# Editing a minibinder against a Pseudomonadota aminopeptidase

The starting design is a helical minibinder of 89 residues that lays its fourth helix across an aminopeptidase from Pseudomonadota. The target sequence may represent just one domain of that protein.

Target: MIDPAEFPELQALLWNRDVARLIPANEAFALYERNWRFVDQTRLTTREKLLIQNLAREFGQVSF

Starting design: MSEELKKRFLKEGRALVEIIRRHEKTLSVEEIEAILKVLIKLAAKVKQEVKEDFEGLLKRLRKNPEKKEIIAGNARIVTKMFIHAVELN

This is the structural model for those sequences.
Amino acid sequence: MIDPAEFPELQALLWNRDVARLIPANEAFALYERNWRFVDQTRLTTREKLLIQNLAREFGQVSF
Amino acid sequence: MSEELKKRFLKEGRALVEIIRRHEKTLSVEEIEAILKVLIKLAAKVKQEVKEDFEGLLKRLRKNPEKKEIIAGNARIVTKMFIHAVELN
Repeated sequence: MIDPAEFPELQALLWNRDVARLIPANEAFALYERNWRFVDQTRLTTREKLLIQNLAREFGQVSF
Repeated sequence: MSEELKKRFLKEGRALVEIIRRHEKTLSVEEIEAILKVLIKLAAKVKQEVKEDFEGLLKRLRKNPEKKEIIAGNARIVTKMFIHAVELN
């Protein structure tokens, strides 16, 4: 489970939800993957970059 | 959509994204509300779904003004998605 409050771009991607504070890690990965072109990479903190790397390692495919 | 409308929308949308990107942490509630009202009017001319997304953000801002920075980030993302959709059209 991932807390979006710790991850600014993930939180920005959740615009259409009145979400619980935690989301499943696979859902977080899907949000980043599907919307990567809209993520402002200059705004990523070190912590959010590490999250994305960990998610890609866990859920990524060869083509990713 | 006409080429004139598309060009005007892309110019205005890109300018608003840059304002949000540069000032996301410092914009006041009133400034974010004004930006959302402009985005609602722009989206109303092109795509109802996007208009409704911005209206939802405005409603959330009015109910939860303490979340203004989060809502500005939401608005930035939705606007970038909308610009992309218009560019592909």

On helix 4, binder Ile77 sits among target Ala12, Leu13, Trp15 and Phe38, while binder Asn74 and Lys80 hydrogen-bond to the target backbone. From helix 3, binder Asp53 and Arg60 also reach target Trp15. Salt bridges join binder Arg76 to target Glu9 and binder Glu24 to target Arg43.

All structures here are computed, and each outcome comes from comparing predicted interfaces, not from measurement. Every step is judged against the current lead, the best design up to that point.

## Step 1: I77F

The edit I77F is predicted to diminish binding. Binder Ile77 nestles against target Ala12, Leu13, Trp15 and Phe38, and with phenylalanine there the model cannot place the binder reliably. The ring is still hydrophobic but is probably too bulky for the space.

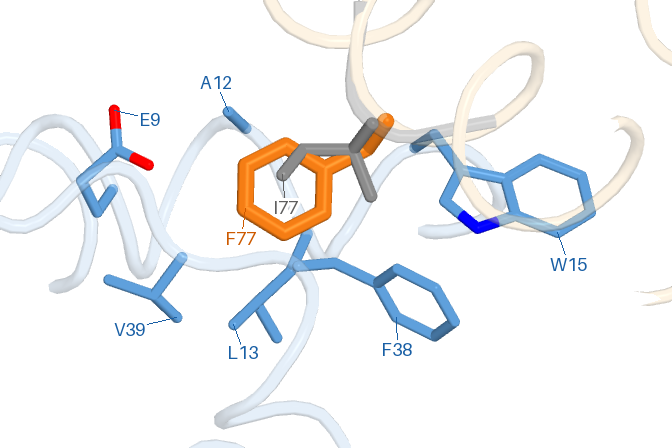
I77F beside target Ala12, Leu13, Trp15 and Phe38, with the old side chain gray, the new one orange and target residues blue. In every panel, a dashed line is a polar contact in that particular model; only those that persist from model to model count as bonds in the text.

## Step 2: K67Q

With K67Q, the design is more likely to bind, by the model. Lys67, in a binder loop, has no consistent partner, whereas glutamine brushes target Val19. A neutral side chain may be easier to accommodate beside valine, though so light a contact hardly explains the gain. K67Q is carried forward in the current lead.

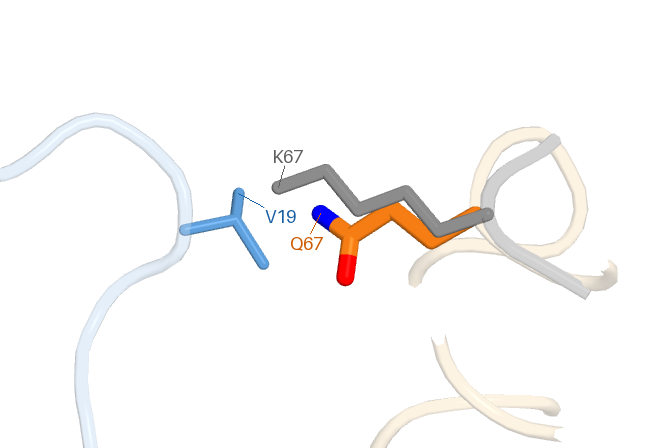
K67Q beside target Val19.

## Step 3: I70H

After I70H, predicted binding is reduced. Both the old and new side chains lie against target Gln11 from binder helix 4, so the contacts leave the result unexplained. Histidine, flatter and more polar, may cover this surface less well.

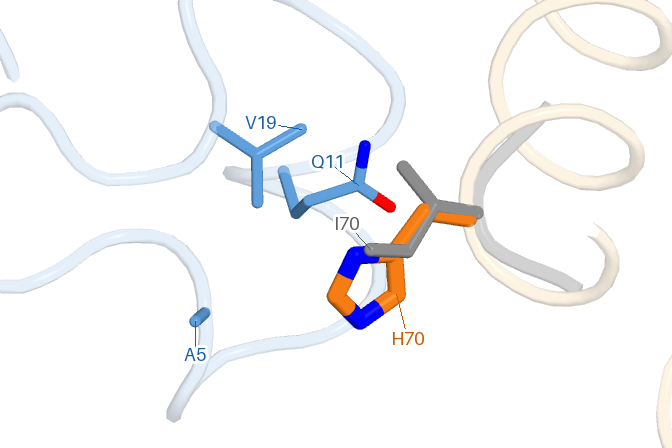
I70H with target Ala5, Gln11 and Val19.

## Step 4: L57T and V78T

Together, L57T and V78T are predicted to diminish binding greatly. Binder Val78 rests against target Trp15, which binder Leu57 grazes from helix 3. The variant has no dependable placement. Threonine hydroxyls probably make the surroundings of the indole ring too polar, though neither edit is tested alone.

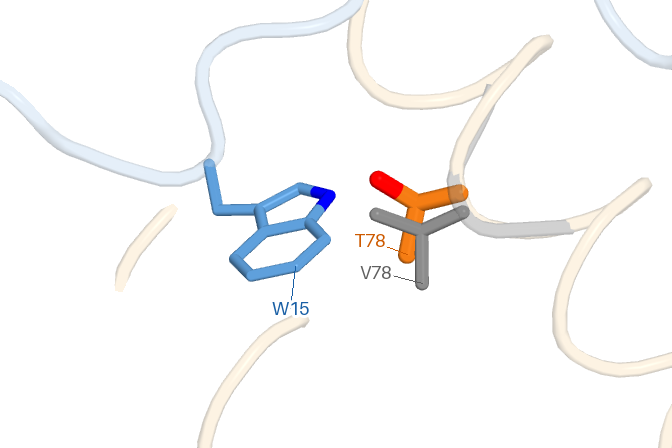
V78T beside target Trp15.

## Step 5: D53A and I77E

The pair D53A and I77E leaves the design far less likely to bind, by the model, and its position on the target becomes uncertain. Alanine trims binder Asp53, which lies against target Trp15, while glutamate brings a charge to the hydrophobic patch that binder Ile77 occupies. Burying that charge is a plausible cost, but both edits may contribute.

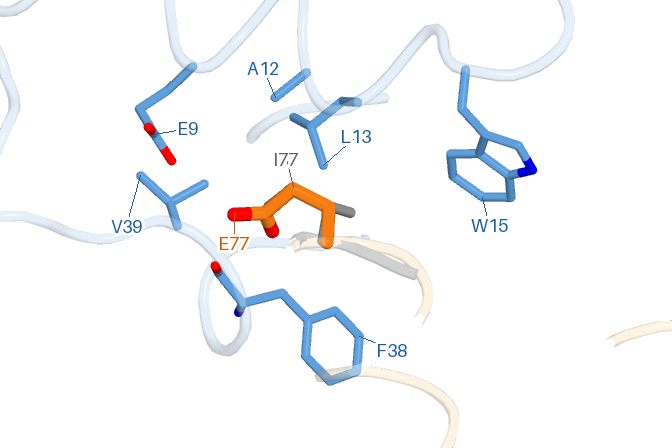
I77E, laid onto the earlier design's pose, near target Ala12, Leu13, Trp15 and Phe38.

## Step 6: N74Q and I77V

Combining N74Q with I77V reduces predicted binding. Binder Asn74 hydrogen-bonds to the backbone of target Gln11 and Ala12, and glutamine keeps only the bond to Gln11. Binder Val77 still meets target Ala12 and Leu13 but falls short of Trp15 and Phe38. Elsewhere, binder Arg60 loses its bond to the target Trp15 backbone, and binder Met81 parts from target Asn35. Either edit could be loosening the fit.

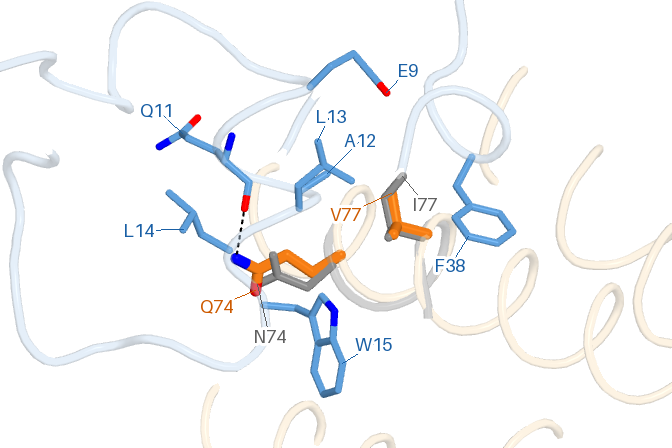
I77V and N74Q with target Gln11, Ala12, Leu13, Trp15 and Phe38.

## Step 7: N74F

N74F makes the design less likely to bind, by the model. Phenylalanine touches target Gln11, Ala12 and Trp15 but cannot supply the amide's hydrogen bonds. Binder Ile77 and Met81 also lose contact with target Trp15, and Met81 with target Asn35, suggesting that the ring disturbs its neighbours.

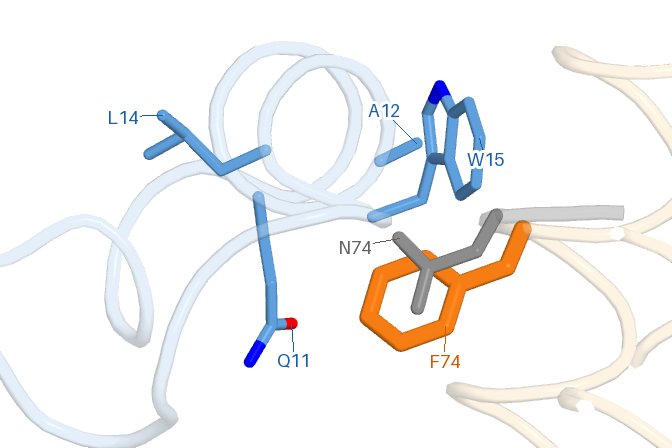
N74F among target Gln11, Ala12, Leu14 and Trp15.

## Step 8: K25L

With K25L, predicted binding is essentially unchanged. Lys25, in a binder loop, only skims target Arg43, and leucine finds no lasting contact. The position appears to contribute little, and the edit is not kept.

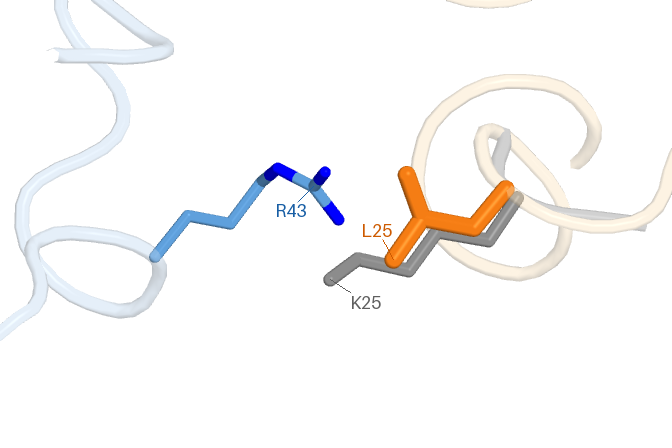
K25L near target Arg43.

## Step 9: E24K

The charge reversal E24K is predicted to diminish binding. Binder Glu24 forms a salt bridge with target Arg43. Lysine still lies against that arginine but sets positive charge beside positive charge, and the backbone hydrogen bond between binder Arg21 and target Arg43 disappears. Trading attraction for repulsion is the likely cause.

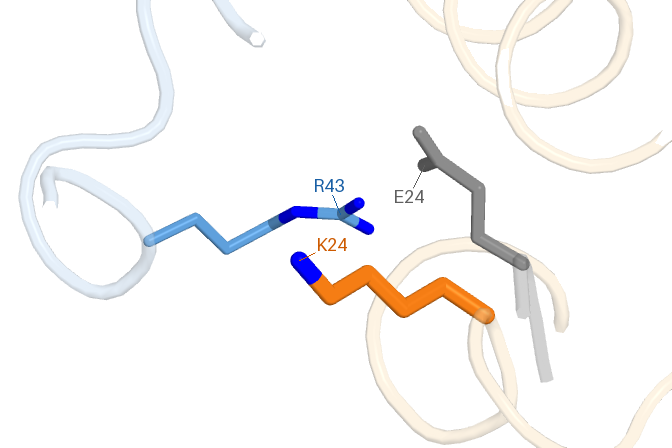
E24K beside target Arg43.

## Step 10: G73N and R76E

When G73N and R76E are combined, predicted binding is sharply reduced, and no trustworthy complex emerges. Binder Arg76 pairs with target Glu9, despite lying near target Arg43, so a glutamate could repel its former partner. Asparagine also adds bulk where binder Gly73 just reaches target Ala12. The two effects cannot be separated here.

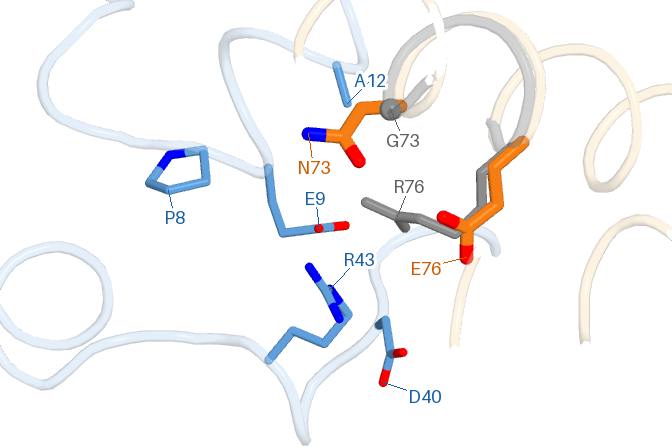
R76E and G73N, laid onto the earlier design's pose, with target Glu9, Ala12 and Arg43.

## Step 11: N74Q

On its own, N74Q lowers predicted binding. As in step 6, glutamine touches target Ala12 and Trp15 and bonds to the Gln11 backbone, but loses the bond to Ala12. Binder Lys25 also comes near the like charge of target Arg43. The shorter asparagine seems to hold its amide at a better distance from the target backbone.

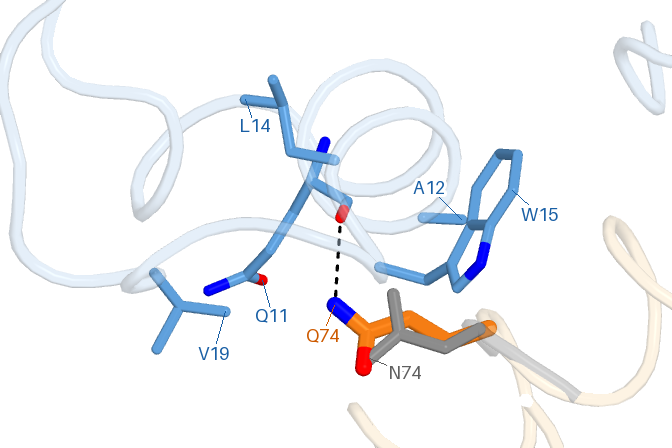
N74Q with target Gln11, Ala12 and Trp15.

## Step 12: G73Q and M81R

Together, G73Q and M81R are predicted to boost binding greatly. Binder Gln73 settles against target Ala12, which glycine scarcely reaches. Binder Arg81 keeps methionine's contacts with target Trp15 and Phe38 but not with Asn35. On helix 3, binder Asp53 gains a hydrogen bond to target Asn16, and binder Leu57 closes in on target Trp15. Binder Glu24 stays salt-bridged to target Arg43 without lying against it, and the positive charge of binder Arg21 moves near that arginine.

Glutamine may fill a gap, and arginine can interact favorably with aromatic rings, but neither edit can be credited alone. Both join K67Q in the current lead.

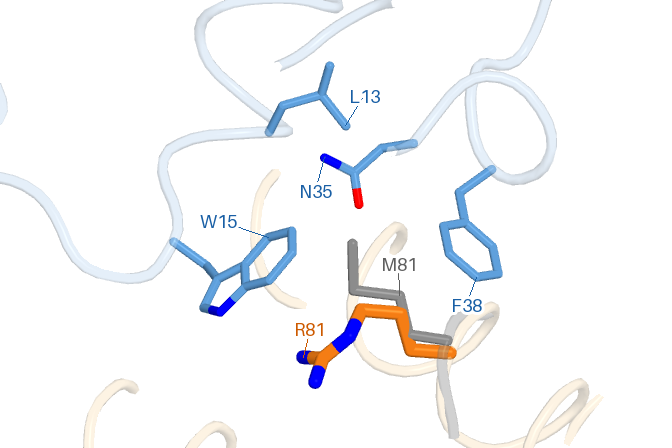
M81R with target Leu13, Trp15, Asn35 and Phe38.

## Step 13: I77A

I77A makes the design far less likely to bind, by the model. No reliable arrangement is found without binder Ile77 spanning target Ala12, Leu13, Trp15 and Phe38. Alanine's methyl group presumably leaves a cavity at the centre of the interface.

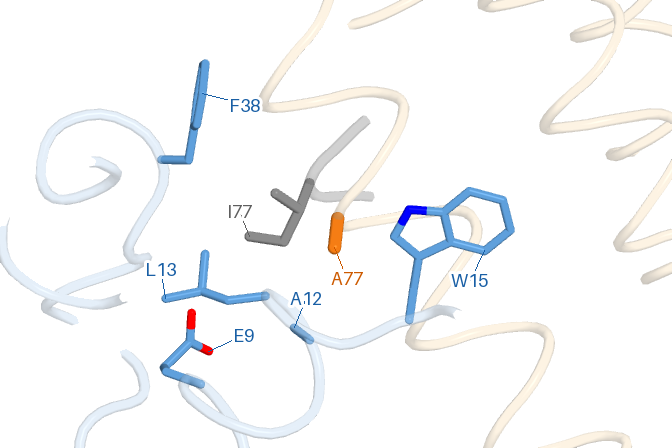
I77A facing target Ala12, Leu13, Trp15 and Phe38.

## Step 14: N74W and I77L

With N74W and I77L, predicted binding falls steeply, and the binder's placement is uncertain. Tryptophan replaces the small amide that bonds to the backbone of target Gln11 and Ala12. Leucine matches isoleucine in size but branches differently, which may matter against target Trp15 and Phe38. Earlier edits at binder position 74 make tryptophan a reasonable suspect, without clearing leucine.

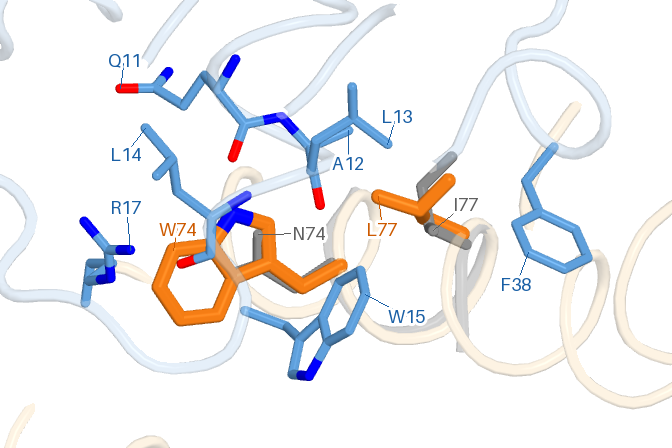
N74W and I77L, laid onto the earlier design's pose, near target Gln11, Ala12, Trp15 and Phe38.

## Step 15: D53K and Q73M

The edits D53K and Q73M are predicted to diminish binding severely. In the current lead, binder Asp53 hydrogen-bonds to target Trp15 and Asn16, and binder Gln73 rests on target Ala12. The variant does not dock convincingly. Lysine's side chain cannot accept hydrogen bonds as aspartate's does, which may explain the loss, although methionine could share the blame.

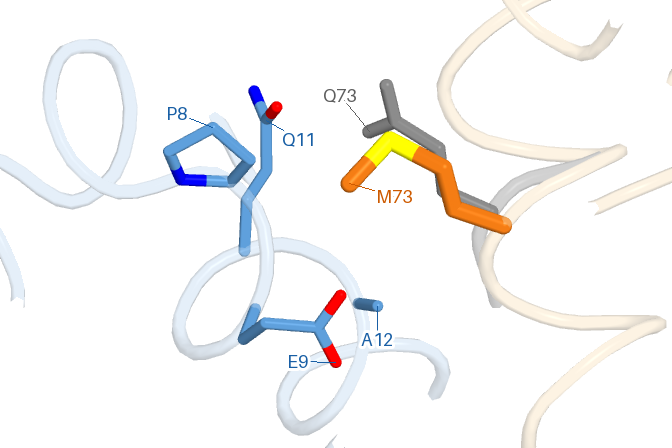
Q73M with target Pro8, Glu9, Gln11 and Ala12.

## Step 16: V78M

After V78M, predicted binding is greatly reduced. Methionine touches target Trp15 as valine does, but binder Asp53 loses both its hydrogen bond and its packing with that residue. Binder Gln73 now reaches target Arg43, while the charge of binder Arg21 is no longer close to it. The longer side chain probably upsets the fit around the tryptophan.

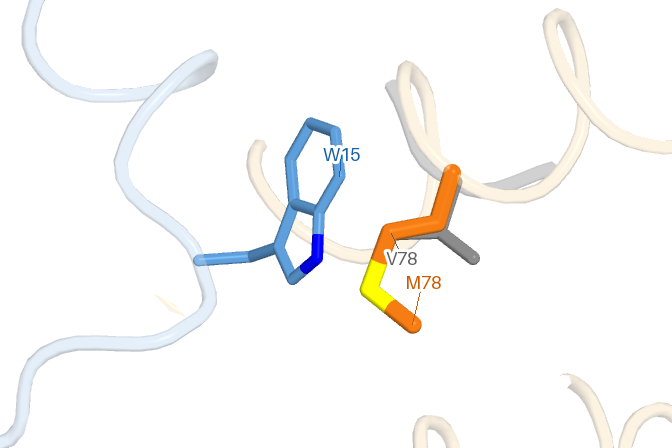
V78M beside target Trp15.

## Step 17: I70F and I77V

A design carrying I70F and I77V is far less likely to bind, by the model, and has no well-defined seat on the target. Phenylalanine adds bulk where binder Ile70 meets target Gln11 and Val19. Valine may again fall short of target Trp15 and Phe38, as in step 6, but it is never tested alone.

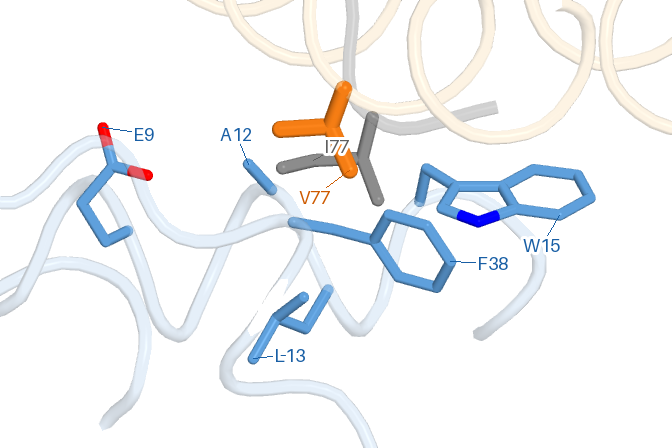
I77V facing target Ala12, Leu13, Trp15 and Phe38.

## Step 18: R76I

R76I is predicted to diminish binding strongly, leaving the complex unresolved. Isoleucine can neither form the salt bridge to target Glu9 nor repel target Arg43. The attraction apparently outweighs the repulsion, a reading that also fits step 10.

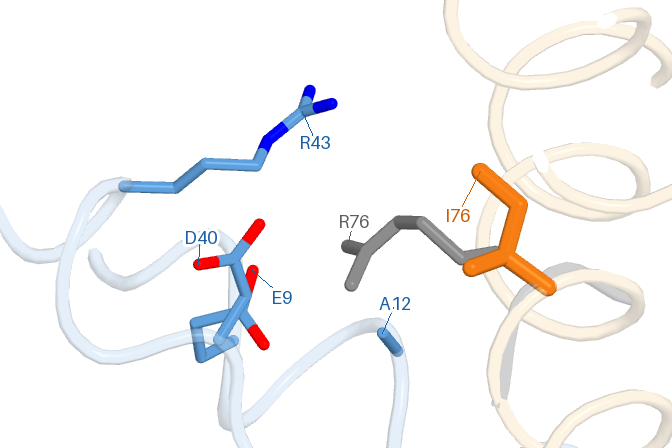
R76I with target Glu9, Ala12, Asp40 and Arg43.

## Step 19: E24G and N74L

With E24G and N74L, predicted binding is much reduced, and the model cannot settle on a bound arrangement. Glycine removes the carboxylate that pairs with target Arg43, and leucine lacks the amide that bonds to the backbone of target Gln11 and Ala12. Either loss could contribute.

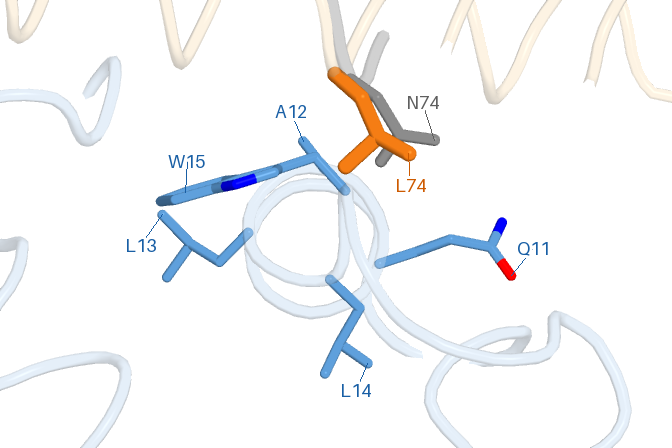
N74L, laid onto the earlier design's pose, near target Gln11, Ala12 and Trp15.

## What this target wants from a binder

The best design overall comes from step 12 and carries K67Q, G73Q and M81R. By the model, it is far more likely to bind than the starting design, and its interface is predicted with confidence.

Final design: MSEELKKRFLKEGRALVEIIRRHEKTLSVEEIEAILKVLIKLAAKVKQEVKEDFEGLLKRLRKNPEQKEIIAQNARIVTKRFIHAVELN

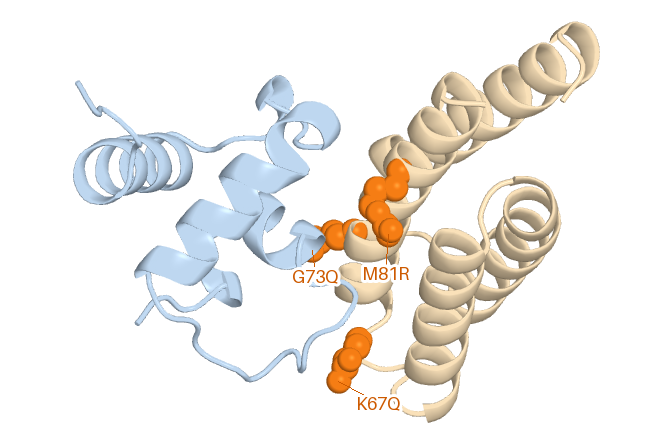
The final complex, with the target pale blue, the binder pale orange and the side chains changed by K67Q, G73Q and M81R as orange spheres.

The predictions favor a close fit around target Trp15 and Phe38. Isoleucine suits binder position 77, where both larger phenylalanine and smaller alanine fare worse, and compact valine suits position 78. Binder Leu57, Lys80 and His84 extend this surface. Binder Gln73 and Arg81 are favored as a pair, as are Gln67 and Ile70 individually near target Val19.

Around this core, the predictions favor polar groups of matching length and charge. Binder Asn74 bonds to the backbone of target Gln11 and Ala12, binder Asp53 to target Trp15 and Asn16, and binder Arg60 and Lys80 to the backbone of target Trp15 and Phe38, respectively. Binder position 76 is best positive, facing target Glu9, and position 24 negative, facing target Arg43.

The predictions argue against resizing binder Ile77, lengthening Val78, replacing Asn74 even with glutamine, or breaking either salt bridge. Putting polar or charged side chains at binder positions 57, 77 and 78 also looks unfavorable, though that evidence comes only from paired edits.